# Fitting a nanobody around a methionine on a Flavobacterium lipocalin-like protein

A methionine in a surface loop marked the centre of this binding site, with the binder's aromatic and aliphatic side chains gathered around it. The target was a lipocalin-like domain-containing protein from Flavobacterium, and the binder was a 116-residue nanobody. All structures and binding outcomes here were model predictions, and experiments might show something different.

Target sequence: MKKLYLLLLPLLILSCTGVSEGDIKKINGYWEIETAVMPDGSEKEYKVNPTIDYFELKGRQGFRKKVMPQMDGTYLTGDNYEKISISTAEGKTYLNYTTDYAKWKEEIVELNDEELVLKNTYGMEYHYKKPVPFSVKK

Starting nanobody: QLQLVESGGGLVQAGGSLRLSCTASGSTYQMGWFRQGPGKEREFVAYIRVDSGSTYYADSVKGRFTISRDNAKNTLYLQMNSLKSEDTAVYYCAAIPSPYTRYYVWGKGTRVTVSS

Computed backbone of the complex, before any changes:
């Protein structure tokens, strides 16, 4: 009996991992860390945080700050920030950070109206969502 | 469970003054006052950060209202001066219990009526 070996071609997963020029501006505003995914696939889930991230990007340059939600619906911030810039290399989009003390980068893996995913050079993925809003209603 | 008890509301003539009080039954991170006028949505008035003592005001009350807190009595105050008819509302004490919460704890409210 001859066994017919069906050669299963691997399904090519077309991944749209690049972030278009028009989509980069969606990073602007407030993002709250939800989950960290380790290189081995394990996850850490974050609870409601005392601070959130604020991104302000004008063209390809800007900053990121930590901000604190306040009772009046505003965000309290200090003068400390990380300078950011956008670069593209090998079909990937990067967020480059600069402070007085360090430079580093993260790949923008996902960016849309609801999700931001940043991946550092060690393979850690940080998954962000839009912040949970205050409500004056019960 | 954190509870807030307001007092000090009443009837006052325009240009007059009134002082509201709010006593908290437990720890707070921020405390403040909101108000709801007839036919209006509840709006922010003033808040104080418990850790720093820093104060913040809505534009409509700046220079007329002063928020303060007595840490020993765990009591929040709102000194309302130069009252206007537009200040007529139910005033609610509010608290954010900790930095890790995204909700208000509310008092029952105290009514302020400013007459001409």
């Amino acid at each position: 009996m001859k066994k017919l070996y069906l050669l299963l071609l691997p399904l090519l997963i077309l991944s749209c991992t690049g972030v278009s020029e028009g989509d980069i501006k969606k990073i602007n505003g407030y993002w709250e860390i939800e989950t960290a995914v380790m290189p081995d696939g394990s996850e850490k889930e974050y609870k409601v945080n005392p601070t959130i991230d604020y991104f302000e990007l004008k063209g390809r340059q800007g900053f990121r700050k930590k901000v604190m939600p306040q009772m009046d619906g505003t965000y309290l911030t200090g003068d400390n920030y990380e300078k950011i810039s956008i670069s593209t290399a090998e079909g990937k989009t990067y967020l480059n950070y600069t402070t007085d003390y360090a430079k580093w980068k993260e790949e923008i893996v996902e960016l849309n109206d609801e999700e931001l995913v940043l991946k550092n050079t060690y393979g850690m993925e940080y998954h962000y969502k839009k912040p949970v809003p205050f409500s004056v209603k019960k | 469970q954190l509870q807030l008890v307001e007092s000090g509301g009443g009837l006052v003539q325009a240009g007059g003054s009134l002082r509201l009080s709010c006593t908290a039954s437990g720890s707070t991170y921020q405390m403040g006052w909101f108000r709801q006028g007839p036919g209006k949505e509840r709006e922010f008035v003033a808040y104080i950060r418990v850790d720093s003592g820093s104060t913040y005001y809505a534009d409509s009350v700046k220079g007329r209202f002063t928020i303060s807190r007595d840490n020993a009595k765990n009591t929040l105050y709102l000194q309302m001066n130069s009252l206007k008819s537009e200040d007529t509302a139910v005033y609610y004490c509010a608290a954010i219990p900790s930095p890790y919460t995204r909700y208000y704890v509310w008092g029952k409210g105290t009514r302020v009526t400013v007459s001409s």

Numbering ran sequentially along each chain, without an antibody scheme, making that methionine target Met71. Each candidate was made from the running best, and its substitutions were carried forward only where stated.

## Candidate 1: Tyr47→Asn and Arg102→Glu

Binder Tyr47 lay against target Gln70, Met71 and Asp72, hydrogen-bonding to Gln70. Binder Arg102, in the CDR3 loop, formed a salt bridge with target Glu32. The predicted effect of the substitutions on binding was strongly negative.

No reliable binding arrangement emerged. A glutamate facing target Glu32 may have been repelled, though the lost tyrosine could also have mattered.

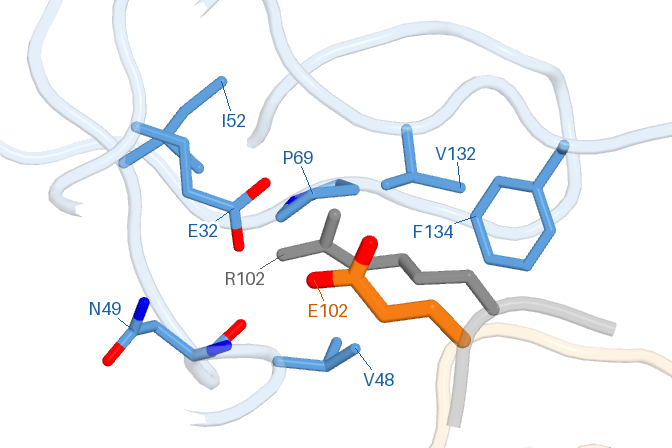
Arg102→Glu overlaid on the earlier pose, with the old side chain gray, the new one orange and target residues, including Glu32, Val48 and Phe134, blue. Here and below, any dashes link polar atoms that lie close in one sampled model; the description keeps to bonds found in a majority of the models.

## Candidate 2: Tyr47→Leu and Arg102→Val

The same binder residues became aliphatic; besides its salt bridge, the arginine had touched target Val48 and Phe134. When this pair was evaluated, the result was a far looser predicted binder than the running best.

The model could not place it with confidence. A β-branched valine may have suited the loop poorly, but neither substitution was isolated.

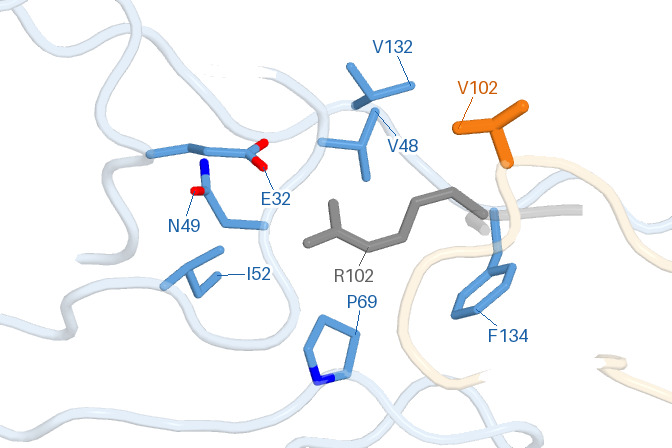
Arg102→Val overlaid on the earlier pose, near target Glu32, Val48 and Phe134.

## Candidate 3: Tyr47→Leu and Tyr104→Leu

Both binder tyrosines touched target Met71, and Tyr104 also hydrogen-bonded to its backbone and rested on target Phe134, Ser135 and Val136. By the model's reckoning, this variant was a far stronger binder than the running best, and it took over.

Both leucines kept contact with target Met71 while giving up the tyrosines' hydrogen bonds. Binder Gln30 gained a hydrogen bond to the target's Pro69 backbone, and binder Arg49 and Tyr56 engaged target Gln70. Smaller side chains perhaps let these neighbours settle closer. Since Leu47 was tolerated here, valine became the likelier problem in candidate 2.

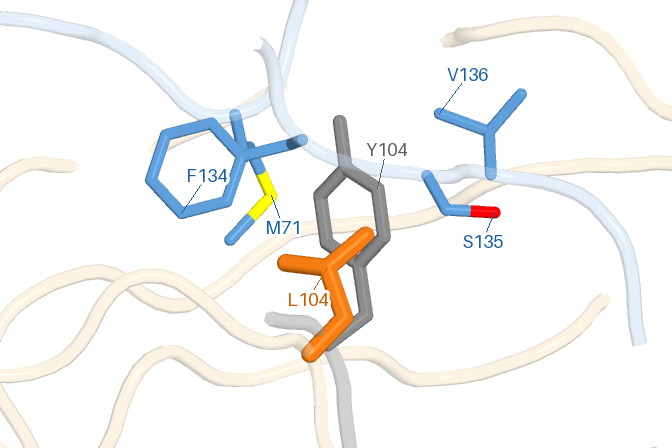
Tyr104→Leu beside target Met71, Phe134, Ser135 and Val136.

## Candidate 4: Tyr29→Leu and Tyr100→Asp

Binder Tyr29, in CDR1, grazed target Met68, while binder Tyr100 rested on target Pro50. The short version for this pair: likely worse binding.

Leu29 found no lasting partner, and Asp100 only brushed target Val48. A small charged group was probably a poor replacement for a ring lying against proline.

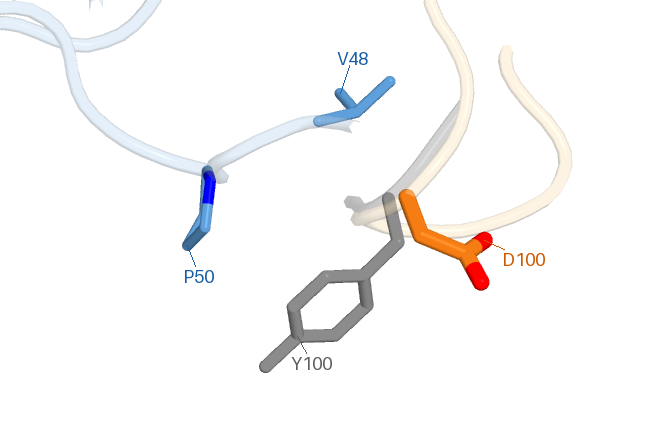
Tyr100→Asp beside target Val48 and Pro50.

## Candidate 5: Gln30→Glu and Arg49→Glu

Binder Gln30 hydrogen-bonded to the backbone of target Pro69 and Met71, and binder Arg49 bonded to target Gln70 and touched Leu76. Due to these substitutions, the modelled interaction was severely undermined.

There was no trustworthy pose to inspect. Charged glutamate cannot donate hydrogen bonds as glutamine and arginine do, which may have cost the binder its hold on this loop.

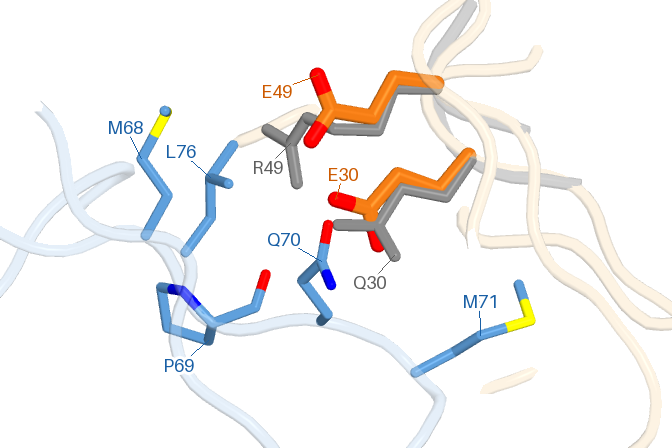
Arg49→Glu and Gln30→Glu overlaid on the earlier pose, near target Pro69, Gln70, Met71 and Leu76.

## Candidate 6: Arg102→Ala

Binder Arg102 still paired with target Glu32, touched target Val48 and Phe134, and bonded to the target's Asn49 backbone. Swapping in alanine left the nanobody a stronger predicted binder, and the substitution was kept.

The binder repositioned. The backbone of Ala102 hydrogen-bonded to the target's Pro50 backbone and to Lys137, and the residue nestled against target Pro50, Thr51 and Ile52. Binder Tyr100 now lay on target Lys66, Val67 and Met68, while binder Tyr29 and Gln30 bonded to target Gln70. Removing the long side chain apparently allowed a close backbone approach worth more than the salt bridge.

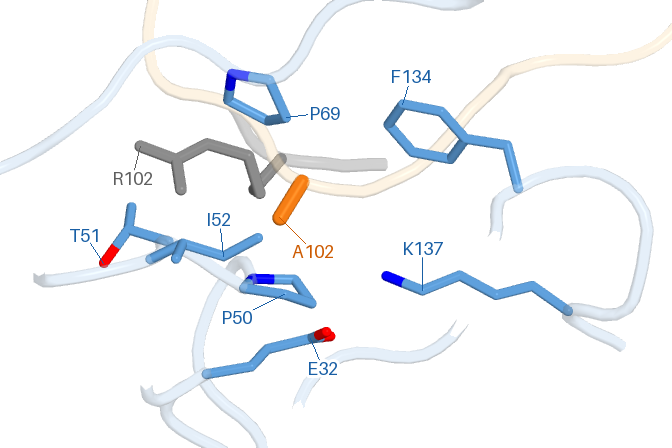
Arg102→Ala near target Glu32, Pro50, Ile52 and Lys137, with the old binder overlaid on the new pose.

## Candidate 7: Tyr100→Phe

This removed only the hydroxyl from binder Tyr100, which lay along target Lys66 to Met68. The computed effect on binding was strongly negative.

The binder shifted, Phe100 moved to target Pro50, and binder Tyr29 and Gln30 lost their bonds to target Gln70. The hydroxyl seemed to help hold the pose, though the contacts did not explain how.

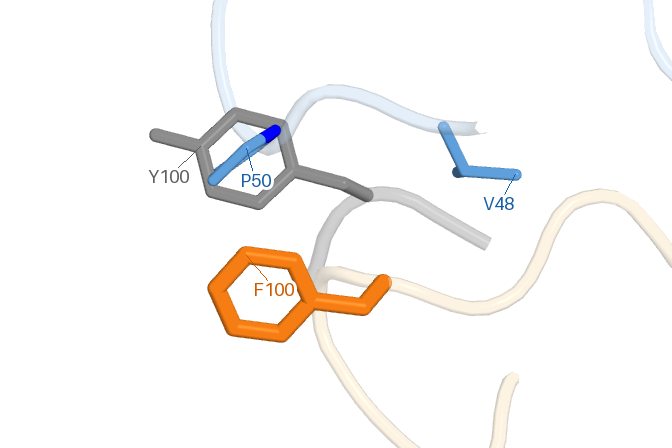
Tyr100→Phe near target Val48 and Pro50, superposed in the new pose.

## Candidate 8: Tyr56→Asn and Tyr100→Leu

Binder Tyr56 skimmed target Asp72, and binder Tyr100 covered target Lys66 to Met68. Evaluation of this pair gave a far looser predicted binder than the running best.

Asn56 gained a hydrogen bond to target Asp72, but the pose changed and Leu100 ended up on target Pro50. The resemblance to candidate 7 suggested that losing Tyr100 was enough to do the damage.

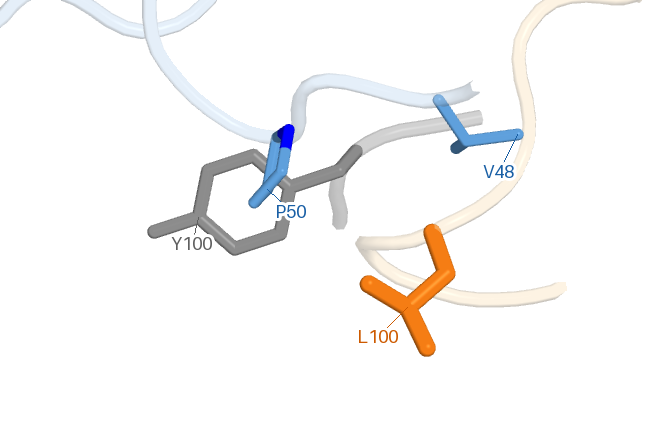
Tyr100→Leu near target Val48 and Pro50, superposed in the new pose.

## Candidate 9: Tyr29→Phe and Gly32→Tyr

Binder Tyr29 hydrogen-bonded to target Gln70, and binder Gly32 just reached target Met71. By the model's reckoning, the variant was a much weaker binder than the running best.

Its placement was uncertain. Phenylalanine lacked the bonding hydroxyl, and a ring replacing glycine may have crowded the target's methionine.

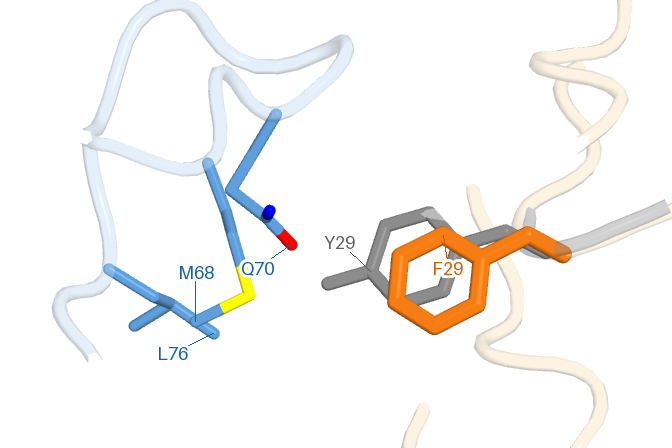
Tyr29→Phe overlaid on the earlier pose, near target Met68, Gln70 and Leu76.

## Candidate 10: Pro99→Tyr and Ala102→Arg

Binder Pro99 rested on target Met68, and binder Ala102 paired backbone to backbone with target Pro50. The short version: likely much worse binding.

Arg102 regained the salt bridge to target Glu32 but lost the backbone pairing as the binder moved. Tyr99 touched target Pro50 and Met68. The result fitted the idea that arginine obstructed close approach, although replacing proline may also have hurt.

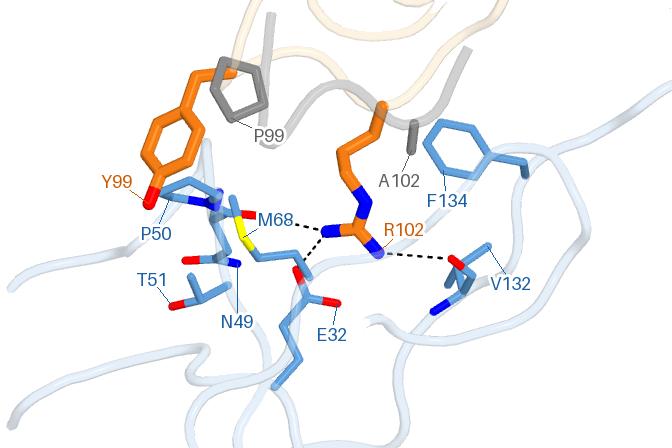
Ala102→Arg and Pro99→Tyr near target Glu32, Pro50 and Met68, superposed in the new pose.

## Candidate 11: Tyr29→Asp and Tyr100→Leu

Binder Tyr29 bonded to target Gln70, and binder Tyr100 lay on target Lys66 to Met68. With these substitutions, the predicted interaction was badly undermined.

Asp29 made no stable contact, and Leu100 again sat on target Pro50 in a displaced pose. This pointed once more to Tyr100, leaving the aspartate's share unresolved.

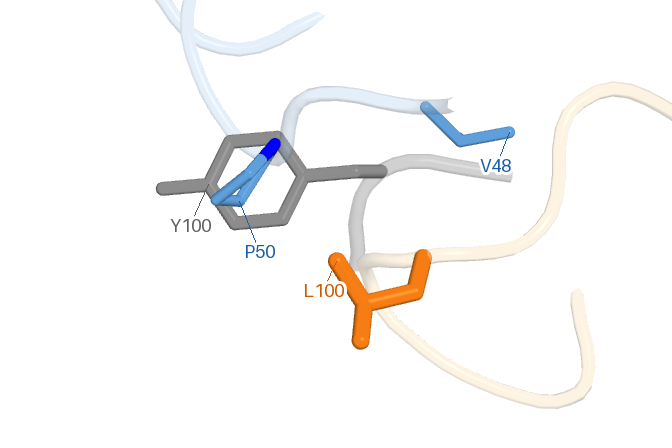
Tyr100→Leu beside target Val48 and Pro50, superposed in the new pose.

## Candidate 12: Pro99→Tyr and Tyr103→Lys

Binder Pro99 and Tyr103 leaned on target Met68 and Pro50, respectively. Swapping in tyrosine and lysine left the nanobody a far weaker binder in the model.

The binder slid, Tyr99 had no consistent partner, and Lys103 merely grazed target Phe134. CDR3 may have lost both proline's stiffness and a useful aromatic surface.

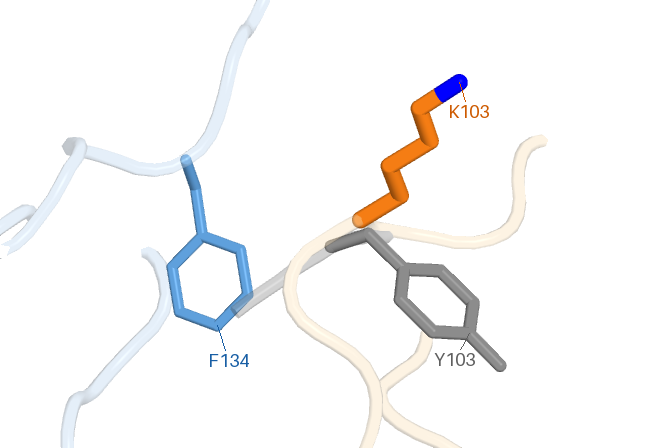
Tyr103→Lys near target Phe134, superposed in the new pose.

## Candidate 13: Tyr29→Val and Pro99→Trp

Binder Tyr29 reached target Gln70, while binder Pro99 met target Met68. The expected effect of replacing both was strongly negative.

In the altered pose, Val29 held no steady contact and Trp99 only skimmed target Val48 and Asn49. Valine could not supply the hydrogen bond, and tryptophan probably fitted poorly where compact proline had been.

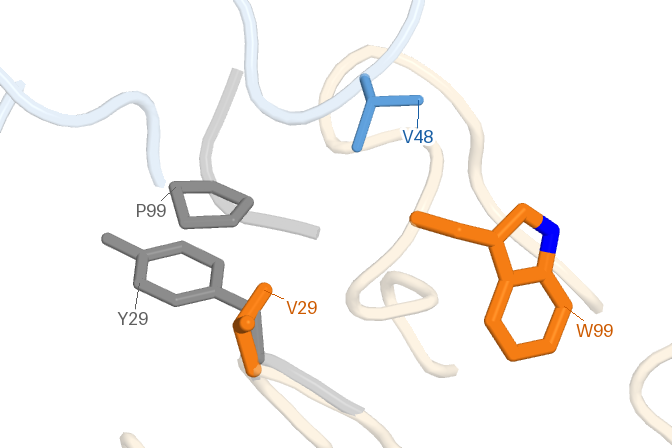
Pro99→Trp and Tyr29→Val with target Val48, superposed in the new pose.

## Candidate 14: Tyr100→Gln

A flexible polar side chain replaced the binder ring that covered target Lys66 to Met68. Evaluated alone, it gave a far looser predicted binder than the running best.

The binder moved, and Gln100 hardly reached target Val48 and Pro50. Together with Phe100, this suggested that neither polarity nor a ring sufficed alone.

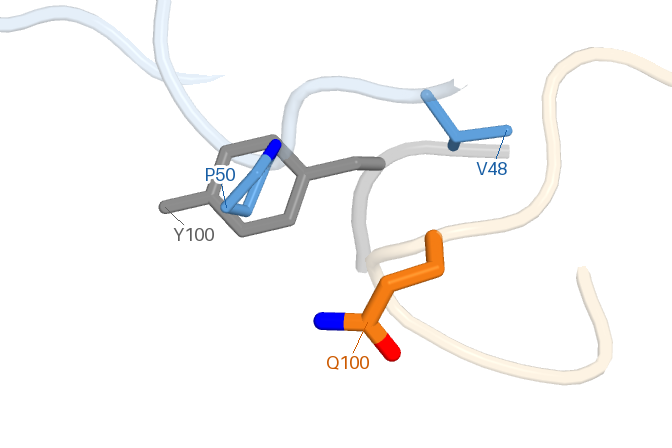
Tyr100→Gln near target Val48 and Pro50, superposed in the new pose.

## Candidate 15: Leu47→Tyr and Thr101→Ser

Binder Leu47 touched target Met71 and Asp72, while binder Thr101 lightly brushed target Pro50, Pro69 and Phe134. By the model's reckoning, this variant bound more strongly than the running best, and both substitutions were kept.

The restored Tyr47 hydrogen-bonded to target Gln70, while binder Tyr29, Gln30 and Arg49 stopped doing so. Ser101 remained peripheral. Binder Tyr103 gained contact with target Val48, and binder Trp106 bonded to the target's Lys137 backbone. Tyrosine's reach and hydroxyl plausibly helped, but serine may also have eased the loop's fit.

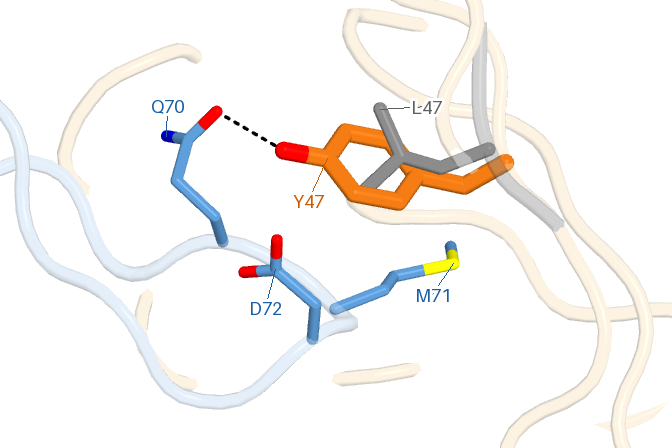
Leu47→Tyr beside target Gln70, Met71 and Asp72.

## Candidate 16: Ala102→Asn

Binder Ala102 sat against target Pro50 and Ile52, its backbone bonded to target Pro50 and Lys137. The short version for asparagine: likely much worse binding.

Asn102 kept the backbone pairing and added a hydrogen bond to target Glu32, but both it and binder Trp106 lost their bonds to target Lys137. Even modest extra bulk seemed to disturb this snug corner.

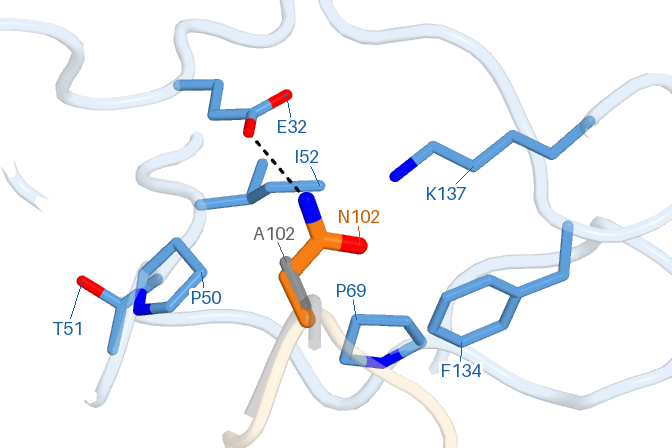
Ala102→Asn among target Glu32, Pro50, Ile52 and Lys137.

## Candidate 17: Arg49→Ser and Tyr103→Lys

Binder Arg49 now only grazed target Gln70 and Leu76, while binder Tyr103 covered target Val48 and Pro50. Due to these substitutions, the computed interaction was undermined.

Ser49 lacked a steady partner. Lys103 kept target Pro50 and bonded to the target's Lys47 backbone, but lost its packing against Val48, and binder Tyr47 lost its bond to target Gln70. New polar contacts apparently did not repay these losses, though neither substitution was tested alone.

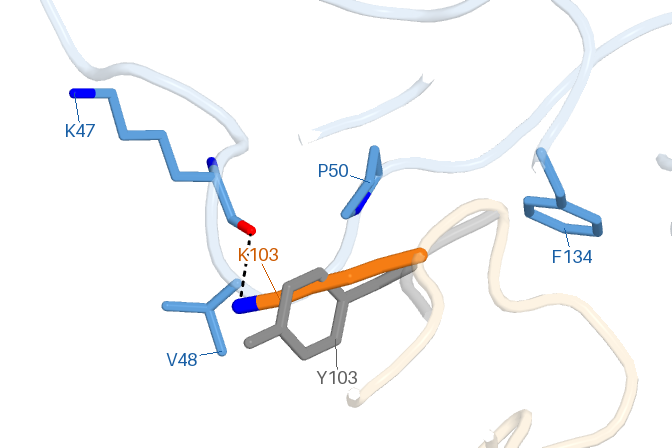
Tyr103→Lys near target Lys47, Val48, Pro50 and Phe134.

## The resulting design

Candidate 15 was the best overall, predicted to bind far better than the start. It differed by Thr101→Ser, Arg102→Ala and Tyr104→Leu, position 47 having returned to tyrosine.

Final nanobody: QLQLVESGGGLVQAGGSLRLSCTASGSTYQMGWFRQGPGKEREFVAYIRVDSGSTYYADSVKGRFTISRDNAKNTLYLQMNSLKSEDTAVYYCAAIPSPYSAYLVWGKGTRVTVSS

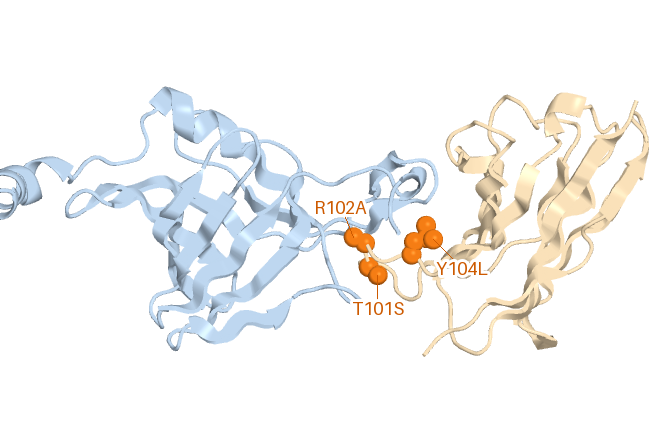
The whole final complex, with the target pale blue, the binder pale orange and side chains differing from the start as orange spheres.

## What this target wanted from a binder

The predictions favored a hydrophobic cradle for target Met71, built from binder Phe34, Phe44, Tyr47, Ala94 and Ile96, with binder Leu104 against target Phe134. Hydrogen-bonding side chains at binder Gln30 and Tyr47 held the target's backbone around Met71 and its Gln70.

In the binder's CDR3, they favored a small residue at 102, letting the backbone pair with target Pro50, and specifically tyrosine at 100, along target Lys66 to Met68. Proline at 99 and an aromatic ring at 103 also appeared useful, on the weaker evidence of paired substitutions.

They disfavored larger residues at binder 102, even those reaching target Glu32, and every tested replacement of binder Tyr100. Paired substitutions also cautioned against acids at binder 30 and 49, bulk at 32 and replacing Tyr29. Overall, the predictions favored preserving the close fit of CDR3 over adding an isolated polar contact.